User: The target is a putative pterin-4-alpha-carbinolamine dehydratase. Where does this antibody Fv sit on it?

Target: MPDLLSDGEIEKALKGMDGWSHDDVYHWLFKDFSFDNFGSAVTFVNRIAEIAEEMNHHPDILIFAYSSVKITTTTHDANGITNKDIALAESIEILISG

Starting Fv: VH: QVQLQESGPGLVKPSETLSLTCTVSGFSDDEYQVHWVRQAPGKGLEWLGVINQGGRTSYNTPFTSRLTISVDTSKNQFSLKLSSVTAADTAVYYCARLELIYLEHWGQGTLVTVSS VL: EIVLTQSPDFQSVTPKEKVTITCRASQSSTSLLHWYQQKPDQSPKLLIKHGTKLASGIPSRFSGSGSGTDFTLTINSLEAEDAATYYCQQLRKKSSTFGQGTKLEIK

Here is the predicted structure of the unmutated complex.
């Protein structure tokens, strides 16, 4: 069974993860990231791909406005946000801290 | 591949500063994090803190007033200093490197005894 | 602050038994839970990545399951060399916590 999270559980999980937002209409978690140039944005995307493959959970990734990246995650099977989405967001935060 | 080695004095007197070095070899080009973990004799693992190659740190709450972790990137050396030690700080001290999102590479550990 | 509570603290086991160790997180928010094995006088060794994936070189008798707050490490036919202490670990952006450990001894 999917571990679908309530809005309250999502809000609690997002505390401490600056810049992550929940869209409760489309059931997405998302965050925008900005970089100095296009090459840095592409490098970031490749690092996200490593995490997605490791966890077998894949976000939508959009490079836009030259050097910005939007990461959007949801659990399609559950039609909502699960612990997989939270874990992916936390993994991305660990990655950029280093 | 990646290897970590802790070094430092094995005996430290109470109230003094415990000082350790972790030398990391087998680097990739990517930035990475080094974590410090200790284990008192017969007890479990206790996470102390983390540092990245840029020198940004985060410490476990009980240690924020006594713990300093630093890095010398030119030497690939990470240092731990724990001030005002007591017998409760006697432990094996480990450094470990974060690989992607988990601590895959650990040093052998070094025992530090706090005794008069 | 997340507290990880393992069960049992200690278990005397016989080779070829199936052994189950649990780890319960105090908050229902993480899937970045890892398992480590530590043999006497050795460094911890990564065993299970993010709850379910075997680390490189780990025998298939080990498996991990669970998500949210409840995680399980299983050894499906214990061997004598599996006598060790096992730790779960929660890892977050700027913090980490270990469970208190579960010690397995051969009977």
């Amino acid at each position: 069974m999917p571990d679908l999270l309530s809005d309250g559980e999502i809000e609690k999980a997002l505390k401490g993860m600056d810049g992550w937002s929940h869209d409760d209409v489309y059931h997405w978690l998302f965050k925008d990231f900005s970089f100095d140039n296009f090459g840095s944005a592409v490098t970031f995307v490749n690092r996200i791909a490593e995490i997605a493959e490791e966890m077998n959970h894949h976000p939508d990734i959009l490079i836009f406005a030259y050097s910005s990246v939007k990461i959007t995650t949801t659990t399609h099977d559950a039609n909502g946000i699960t612990n997989k989405d939270i874990a992916l967001a936390e993994s991305i935060e660990i990655l950029i801290s280093g | 591949q990646v290897q970590l080695q802790e070094s430092g004095p094995g005996l430290v007197k109470p109230s003094e500063t415990l000082s350790l070095t972790c030398t990391v070899s087998g680097f990739s080009d990517d930035e990475y994090q080094v974590h410090w973990v200790r284990q008192a004799p017969g007890k479990g693992l206790e996470w102390l803190g983390v540092i990245n190659q840029g020198g940004r740190t985060s410490y476990n709450t009980p240690f924020t007033s006594r713990l300093t972790i630093s890095v010398d990137t030119s030497k690939n050396q990470f240092s731990l200093k724990l001030s005002s030690v007591t017998a409760a700080d006697t432990a094996v001290y480990y450094c470990a490197r974060l690989e992607l999102i988990y601590l895959e590479h650990w040093g052998q550990g070094t025992l530090v005894t706090v005794s008069s | 602050e997340i507290v990880l509570t393992q069960s049992p603290d200690f278990q005397s086991v016989t080779p070829k038994e199936k052994v189950t160790i649990t780890c319960r997180a105090s908050q229902s928010s993480t899937s970045l839970l890892h398992w480590y094995q530590q043999k006497p006088d050795q460094s911890p060794k990564l065993l299970i990545k993010h709850g379910t994936k075997l680390a490189s070189g780990i025998p298939s008798r080990f498996s991990g399951s669970g998500s949210g707050t409840d995680f399980t490490l299983t050894i499906n036919s214990l061997e004598a060399e599996d006598a060790a202490t096992y730790y779960c670990q929660q890892l977050r952006k700027k913090s980490s916590t270990f469970g208190q450990g579960t010690k397995l001894e051969i009977k």

Expert: On a helical surface where target Ile51, Met55, Ile94 and Leu95 lie among Arg47, Glu50, Glu54, Glu90 and Glu93, and on the tail ending in Ser97 and Gly98. Numbering is sequential along each chain. Every structure here is computed, and every gain, loss or neutral effect is likewise an estimate, not a measurement.

User: What does heavy-chain p.Gln33Tyr/p.Leu100His do?

Expert: Predicted binding is greatly reduced. Originally, Gln33 hydrogen-bonds to the target's Ile94 backbone, and Leu100 rests against target Glu50, Ile51 and Glu54. The candidate cannot be placed reliably, so its contacts offer no explanation.

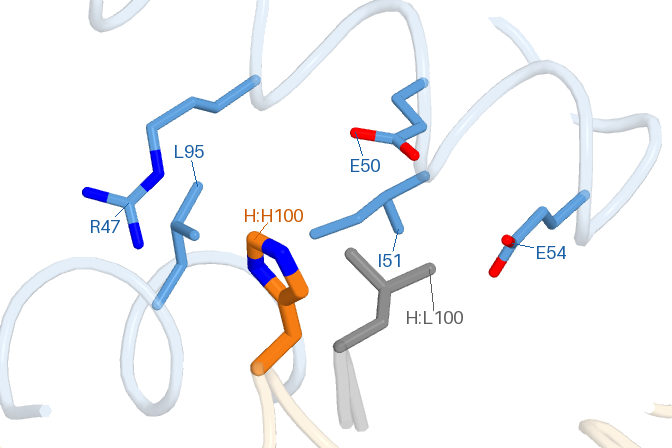
Heavy-chain p.Leu100His near target Glu50, Ile51 and Glu54, with the old side chain gray, the new one orange and target residues blue. Here and below, any dashes link polar atoms that lie close in one sampled model; the description keeps to bonds found in a majority of the models.

User: And light-chain p.Ser29Val/p.Arg92Tyr?

Expert: The pair is predicted to be neutral and is not kept. Position 29 loses only marginal contacts. Tyr92 still lies against target Glu90 but lacks arginine's salt bridge. New packing by light-chain Thr30 may offset this and other losses.

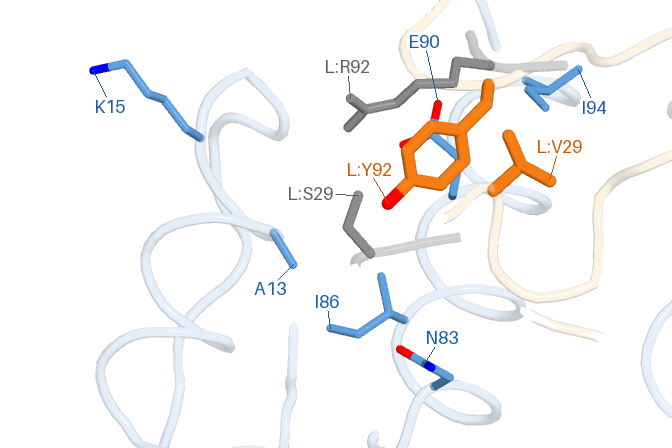
Light-chain p.Ser29Val/p.Arg92Tyr with target Ala13, Ile86 and Glu90.

User: What about light-chain p.Ser31Thr/p.Lys93Trp?

Expert: Predicted binding is essentially unchanged, so the starting Fv remains the current lead. Thr31 adds a hydrogen bond to target Glu90. Trp93 gives up lysine's salt bridge to target Glu93 but covers Ile94 as well as Glu93 and Ser97, perhaps an even trade.

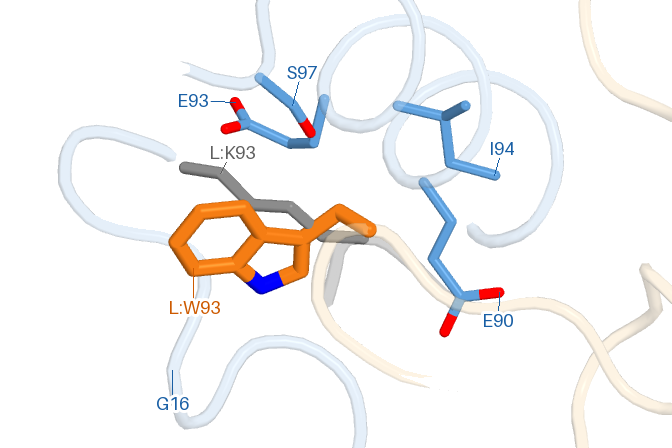
Light-chain p.Lys93Trp with target Glu93, Ile94 and Ser97.

User: How does heavy-chain p.Leu98His/light-chain p.Leu32Gly fare?

Expert: It scores below the current lead. Either residue at 98 only grazes target Ile94. Gly32 lacks the side chain that leaned on target Glu90 and Ser91, and the antibody shifts, possibly for want of that support.

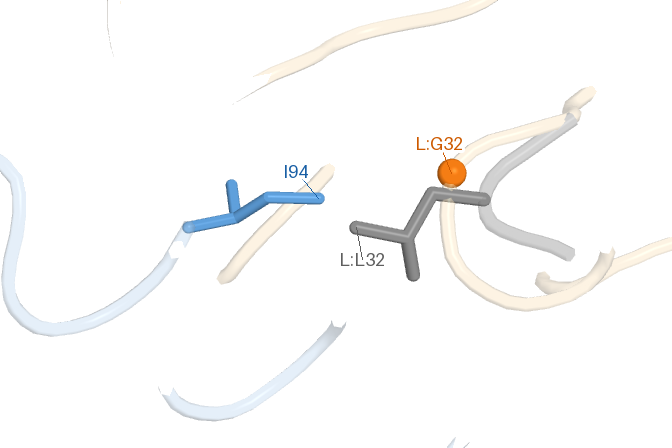
Light-chain p.Leu32Gly near target Ile94, with the old binder overlaid on the new pose.

User: And heavy-chain p.Asp30Glu/p.Ile101Val?

Expert: Predicted binding is improved, and this candidate becomes the current lead. Asp30 has no stable contact, whereas Glu30, one carbon longer, forms a salt bridge with target Arg47. Ile101 meets target Ser91, while the smaller Val101 also reaches Ile94 and Leu95, suggesting a closer hydrophobic fit. Either replacement could be responsible.

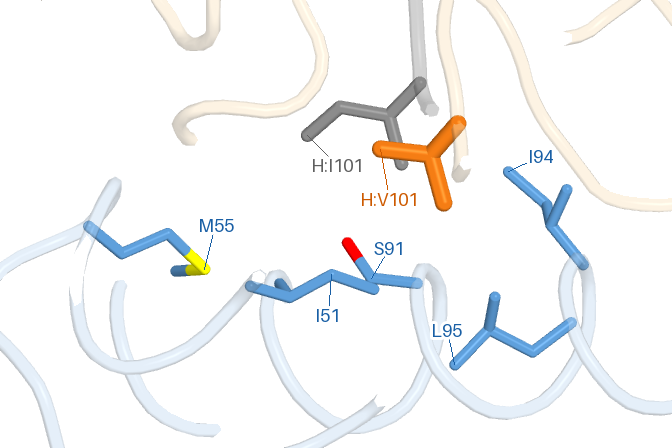
Heavy-chain p.Ile101Val with target Ser91, Ile94 and Leu95.

User: From there, what of heavy-chain p.Leu100Val/light-chain p.Leu91Ile?

Expert: It is computed to be unfavorable. Leu100 now spans target Arg47, Glu50 and Ile51, but the shorter valine reaches only Ile51. Ile91 makes fuller contact with target Ile94, apparently without making up the difference.

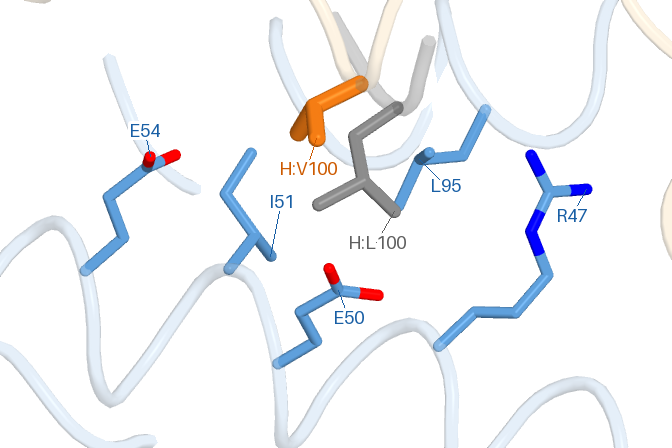
Heavy-chain p.Leu100Val with target Arg47, Glu50 and Ile51.

User: What about light-chain p.Lys53Arg/p.Arg92Ile?

Expert: Predicted binding is weaker. Lys53 brushes target Glu54, while Arg53 hydrogen-bonds to the backbone of target Glu53. Ile92 still touches target Glu90, but removing a positive charge beside that acid may be costly.

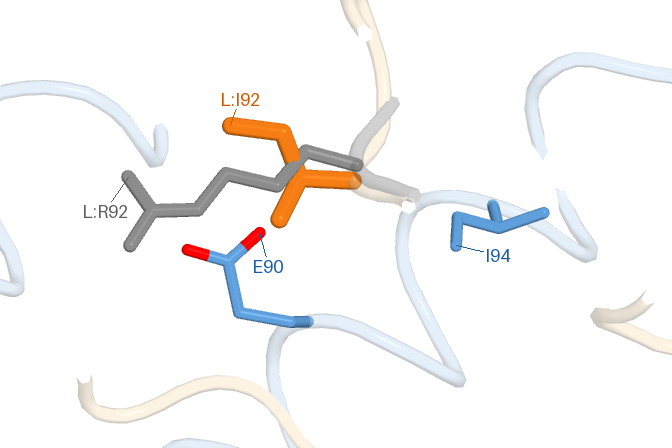
Light-chain p.Arg92Ile with target Glu90 and Ile94.

User: And heavy-chain p.Glu30Asp/light-chain p.Arg92Tyr?

Expert: This candidate scores below the current lead. Returning to aspartate removes the salt bridge to target Arg47, while Tyr92 maintains contact with target Glu90. Since Tyr92 appears in an earlier neutral pair, the shortened acid is the likelier cause.

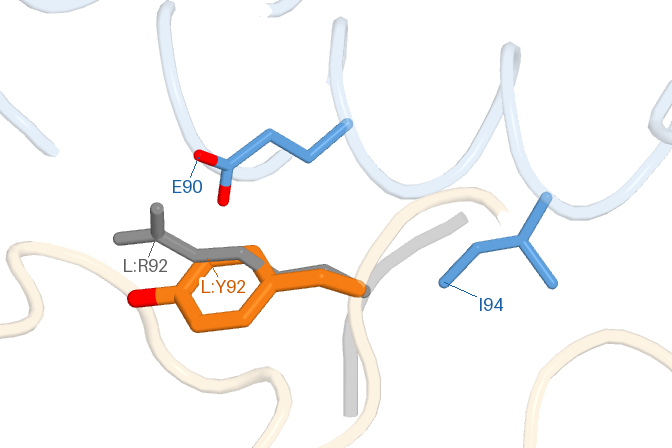
Light-chain p.Arg92Tyr with target Glu90 and Ile94.

User: What happens with heavy-chain p.Tyr102Trp/light-chain p.Leu91Arg?

Expert: It is predicted to be strongly deleterious. Tyr102 both touches and hydrogen-bonds to target Glu54, and Leu91 skims target Ile94. No dependable arrangement emerges for the candidate, so blaming the lost hydroxyl or a charge beside Ile94 is conjecture.

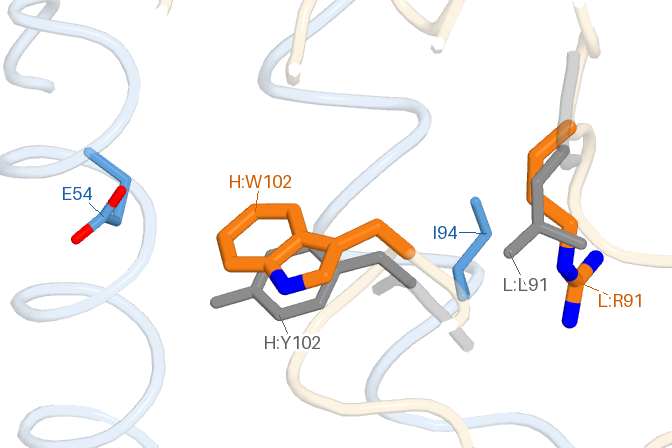
Heavy-chain p.Tyr102Trp/light-chain p.Leu91Arg with target Glu54 and Ile94.

User: And light-chain p.Ser31Trp/p.Lys93Arg?

Expert: Predicted binding is much weaker. Ser31 hardly meets target Ala87, whereas bulky Trp31 lies against target Lys84. Arg93 stays positive, yet trades the salt bridge to target Glu93 for a hydrogen bond to the Gly16 backbone. Either the bulk or the redirected charge could matter.

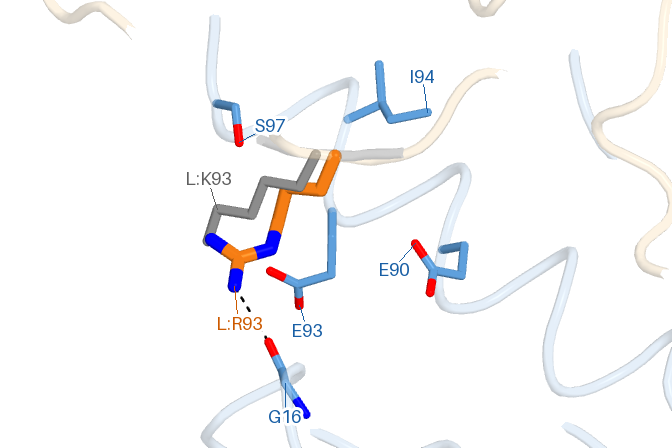
Light-chain p.Lys93Arg with target Gly16, Glu93 and Ser97.

User: How about light-chain p.Thr30Leu/p.Leu32Asn?

Expert: It scores about level with the current lead and is not kept. Leu30 loses threonine's packing against target Ile86 and Ala87. Asn32 exchanges contact with target Ala87 and Glu90 for a hydrogen bond to Ser91, so a polar side chain seems tolerable there.

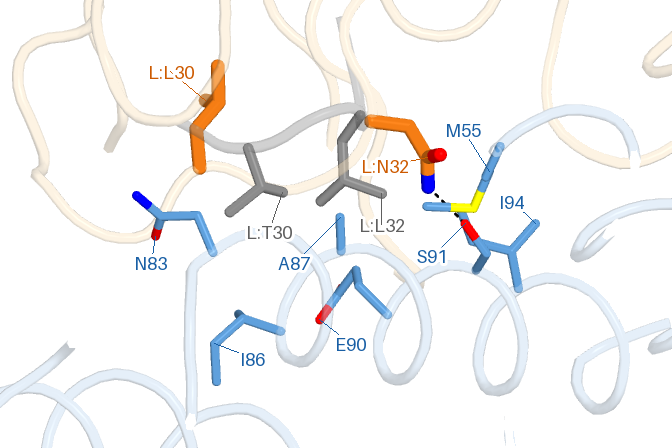
Light-chain p.Thr30Leu/p.Leu32Asn with target Ile86, Ala87, Glu90 and Ser91.

User: And light-chain p.Lys49His/p.Lys93Thr?

Expert: The pair is computed to be highly unfavorable. His49 touches target Glu54 without lysine's salt bridge, and neighboring light-chain His50 loses its hold on that residue. Thr93 scarcely reaches target Glu93, ending another salt bridge. Losing both charge pairs plausibly explains the drop.

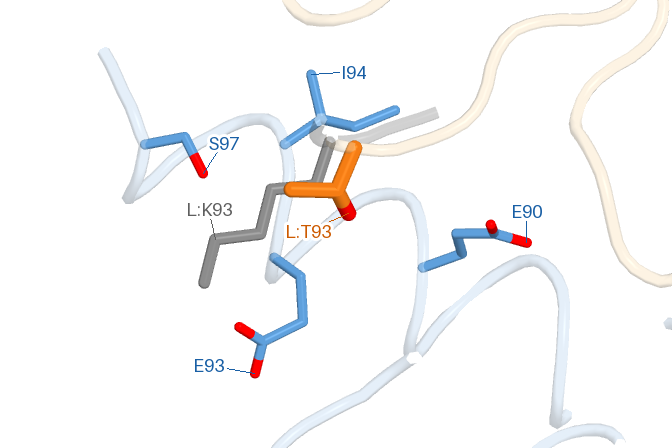
Light-chain p.Lys93Thr with target Glu90, Glu93, Ile94 and Ser97.

User: What does heavy-chain p.Asn52Ser/p.Leu100Ile do?

Expert: It scores far below the current lead. Ser52 touches target Gly98 but loses asparagine's hydrogen bond to the Ser97 backbone. Ile100, like valine, retains only target Ile51, suggesting that branching near the backbone fits poorly here.

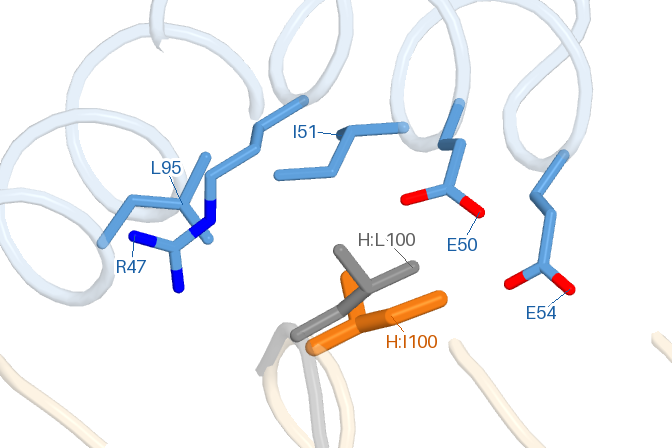
Heavy-chain p.Leu100Ile with target Arg47, Glu50 and Ile51.

User: And heavy-chain p.Asn52Val/p.Leu100Phe?

Expert: Predicted binding is reduced. Valine's side chain cannot hydrogen-bond to target Ser97. Phe100 keeps target Glu50 and Ile51 but swaps Arg47 for Leu95, and heavy-chain Val101 loses target Ser91, so the ring may disturb nearby packing.

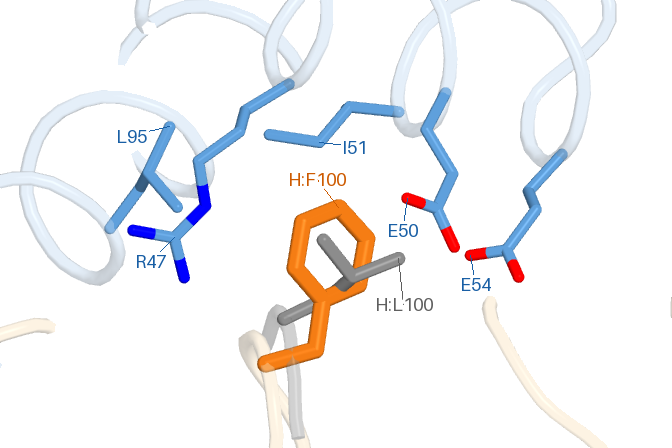
Heavy-chain p.Leu100Phe with target Glu50, Ile51 and Leu95.

User: What about heavy-chain p.Asn52Arg/p.Arg56Tyr?

Expert: It is predicted to be beneficial and becomes the current lead. Arg52 moves the backbone hydrogen bond from target Ser97 to Gly98. Tyr56 lies against both, where arginine only grazed Ser97, so the pair may hold the tail better. Heavy-chain Glu31 also leaves target Gly98 and forms a salt bridge with Arg47.

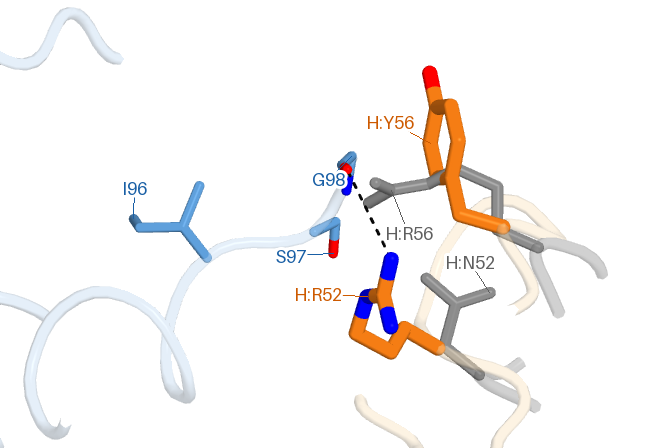
Heavy-chain p.Asn52Arg/p.Arg56Tyr with target Ile96, Ser97 and Gly98.

User: Which design is best overall?

Expert: The one carrying heavy-chain p.Asp30Glu/p.Asn52Arg/p.Arg56Tyr/p.Ile101Val, with the light chain unchanged. Its predicted binding is much stronger than the starting Fv's, and its interface is modelled confidently.

Final Fv: VH: QVQLQESGPGLVKPSETLSLTCTVSGFSDEEYQVHWVRQAPGKGLEWLGVIRQGGYTSYNTPFTSRLTISVDTSKNQFSLKLSSVTAADTAVYYCARLELVYLEHWGQGTLVTVSS VL: EIVLTQSPDFQSVTPKEKVTITCRASQSSTSLLHWYQQKPDQSPKLLIKHGTKLASGIPSRFSGSGSGTDFTLTINSLEAEDAATYYCQQLRKKSSTFGQGTKLEIK

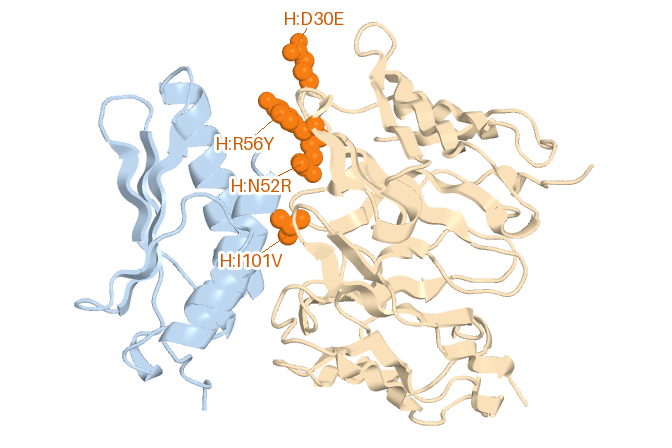
The final complex, with the target pale blue, the binder pale orange and side chains differing from the start as orange spheres.

User: What does this target want from a binder?

Expert: The predictions favor medium-sized hydrophobic side chains at the center, with heavy-chain Leu100 against target Ile51 and heavy-chain Val101 against Ile51, Ser91 and Ile94.

Around them, they favor complementary charges. Light-chain Lys49, Arg92 and Lys93 pair with target Glu54, Glu90 and Glu93, respectively, while heavy-chain Tyr102 and light-chain His50 hydrogen-bond to Glu54. Target Arg47 takes a heavy-chain glutamate, Glu31 rather than Glu30 in the final model. Toward the target's tail, they favor backbone hydrogen bonds from heavy-chain Gln33 and Arg52, plus aromatic packing from heavy-chain Tyr56.

They disfavor candidates that replace heavy-chain Leu100, cut light-chain Leu32 to glycine, remove light-chain Lys49 and Lys93 together, or put tryptophan at heavy-chain 102 or light-chain 31. Every replacement comes paired with another, so these single-position preferences remain inferences.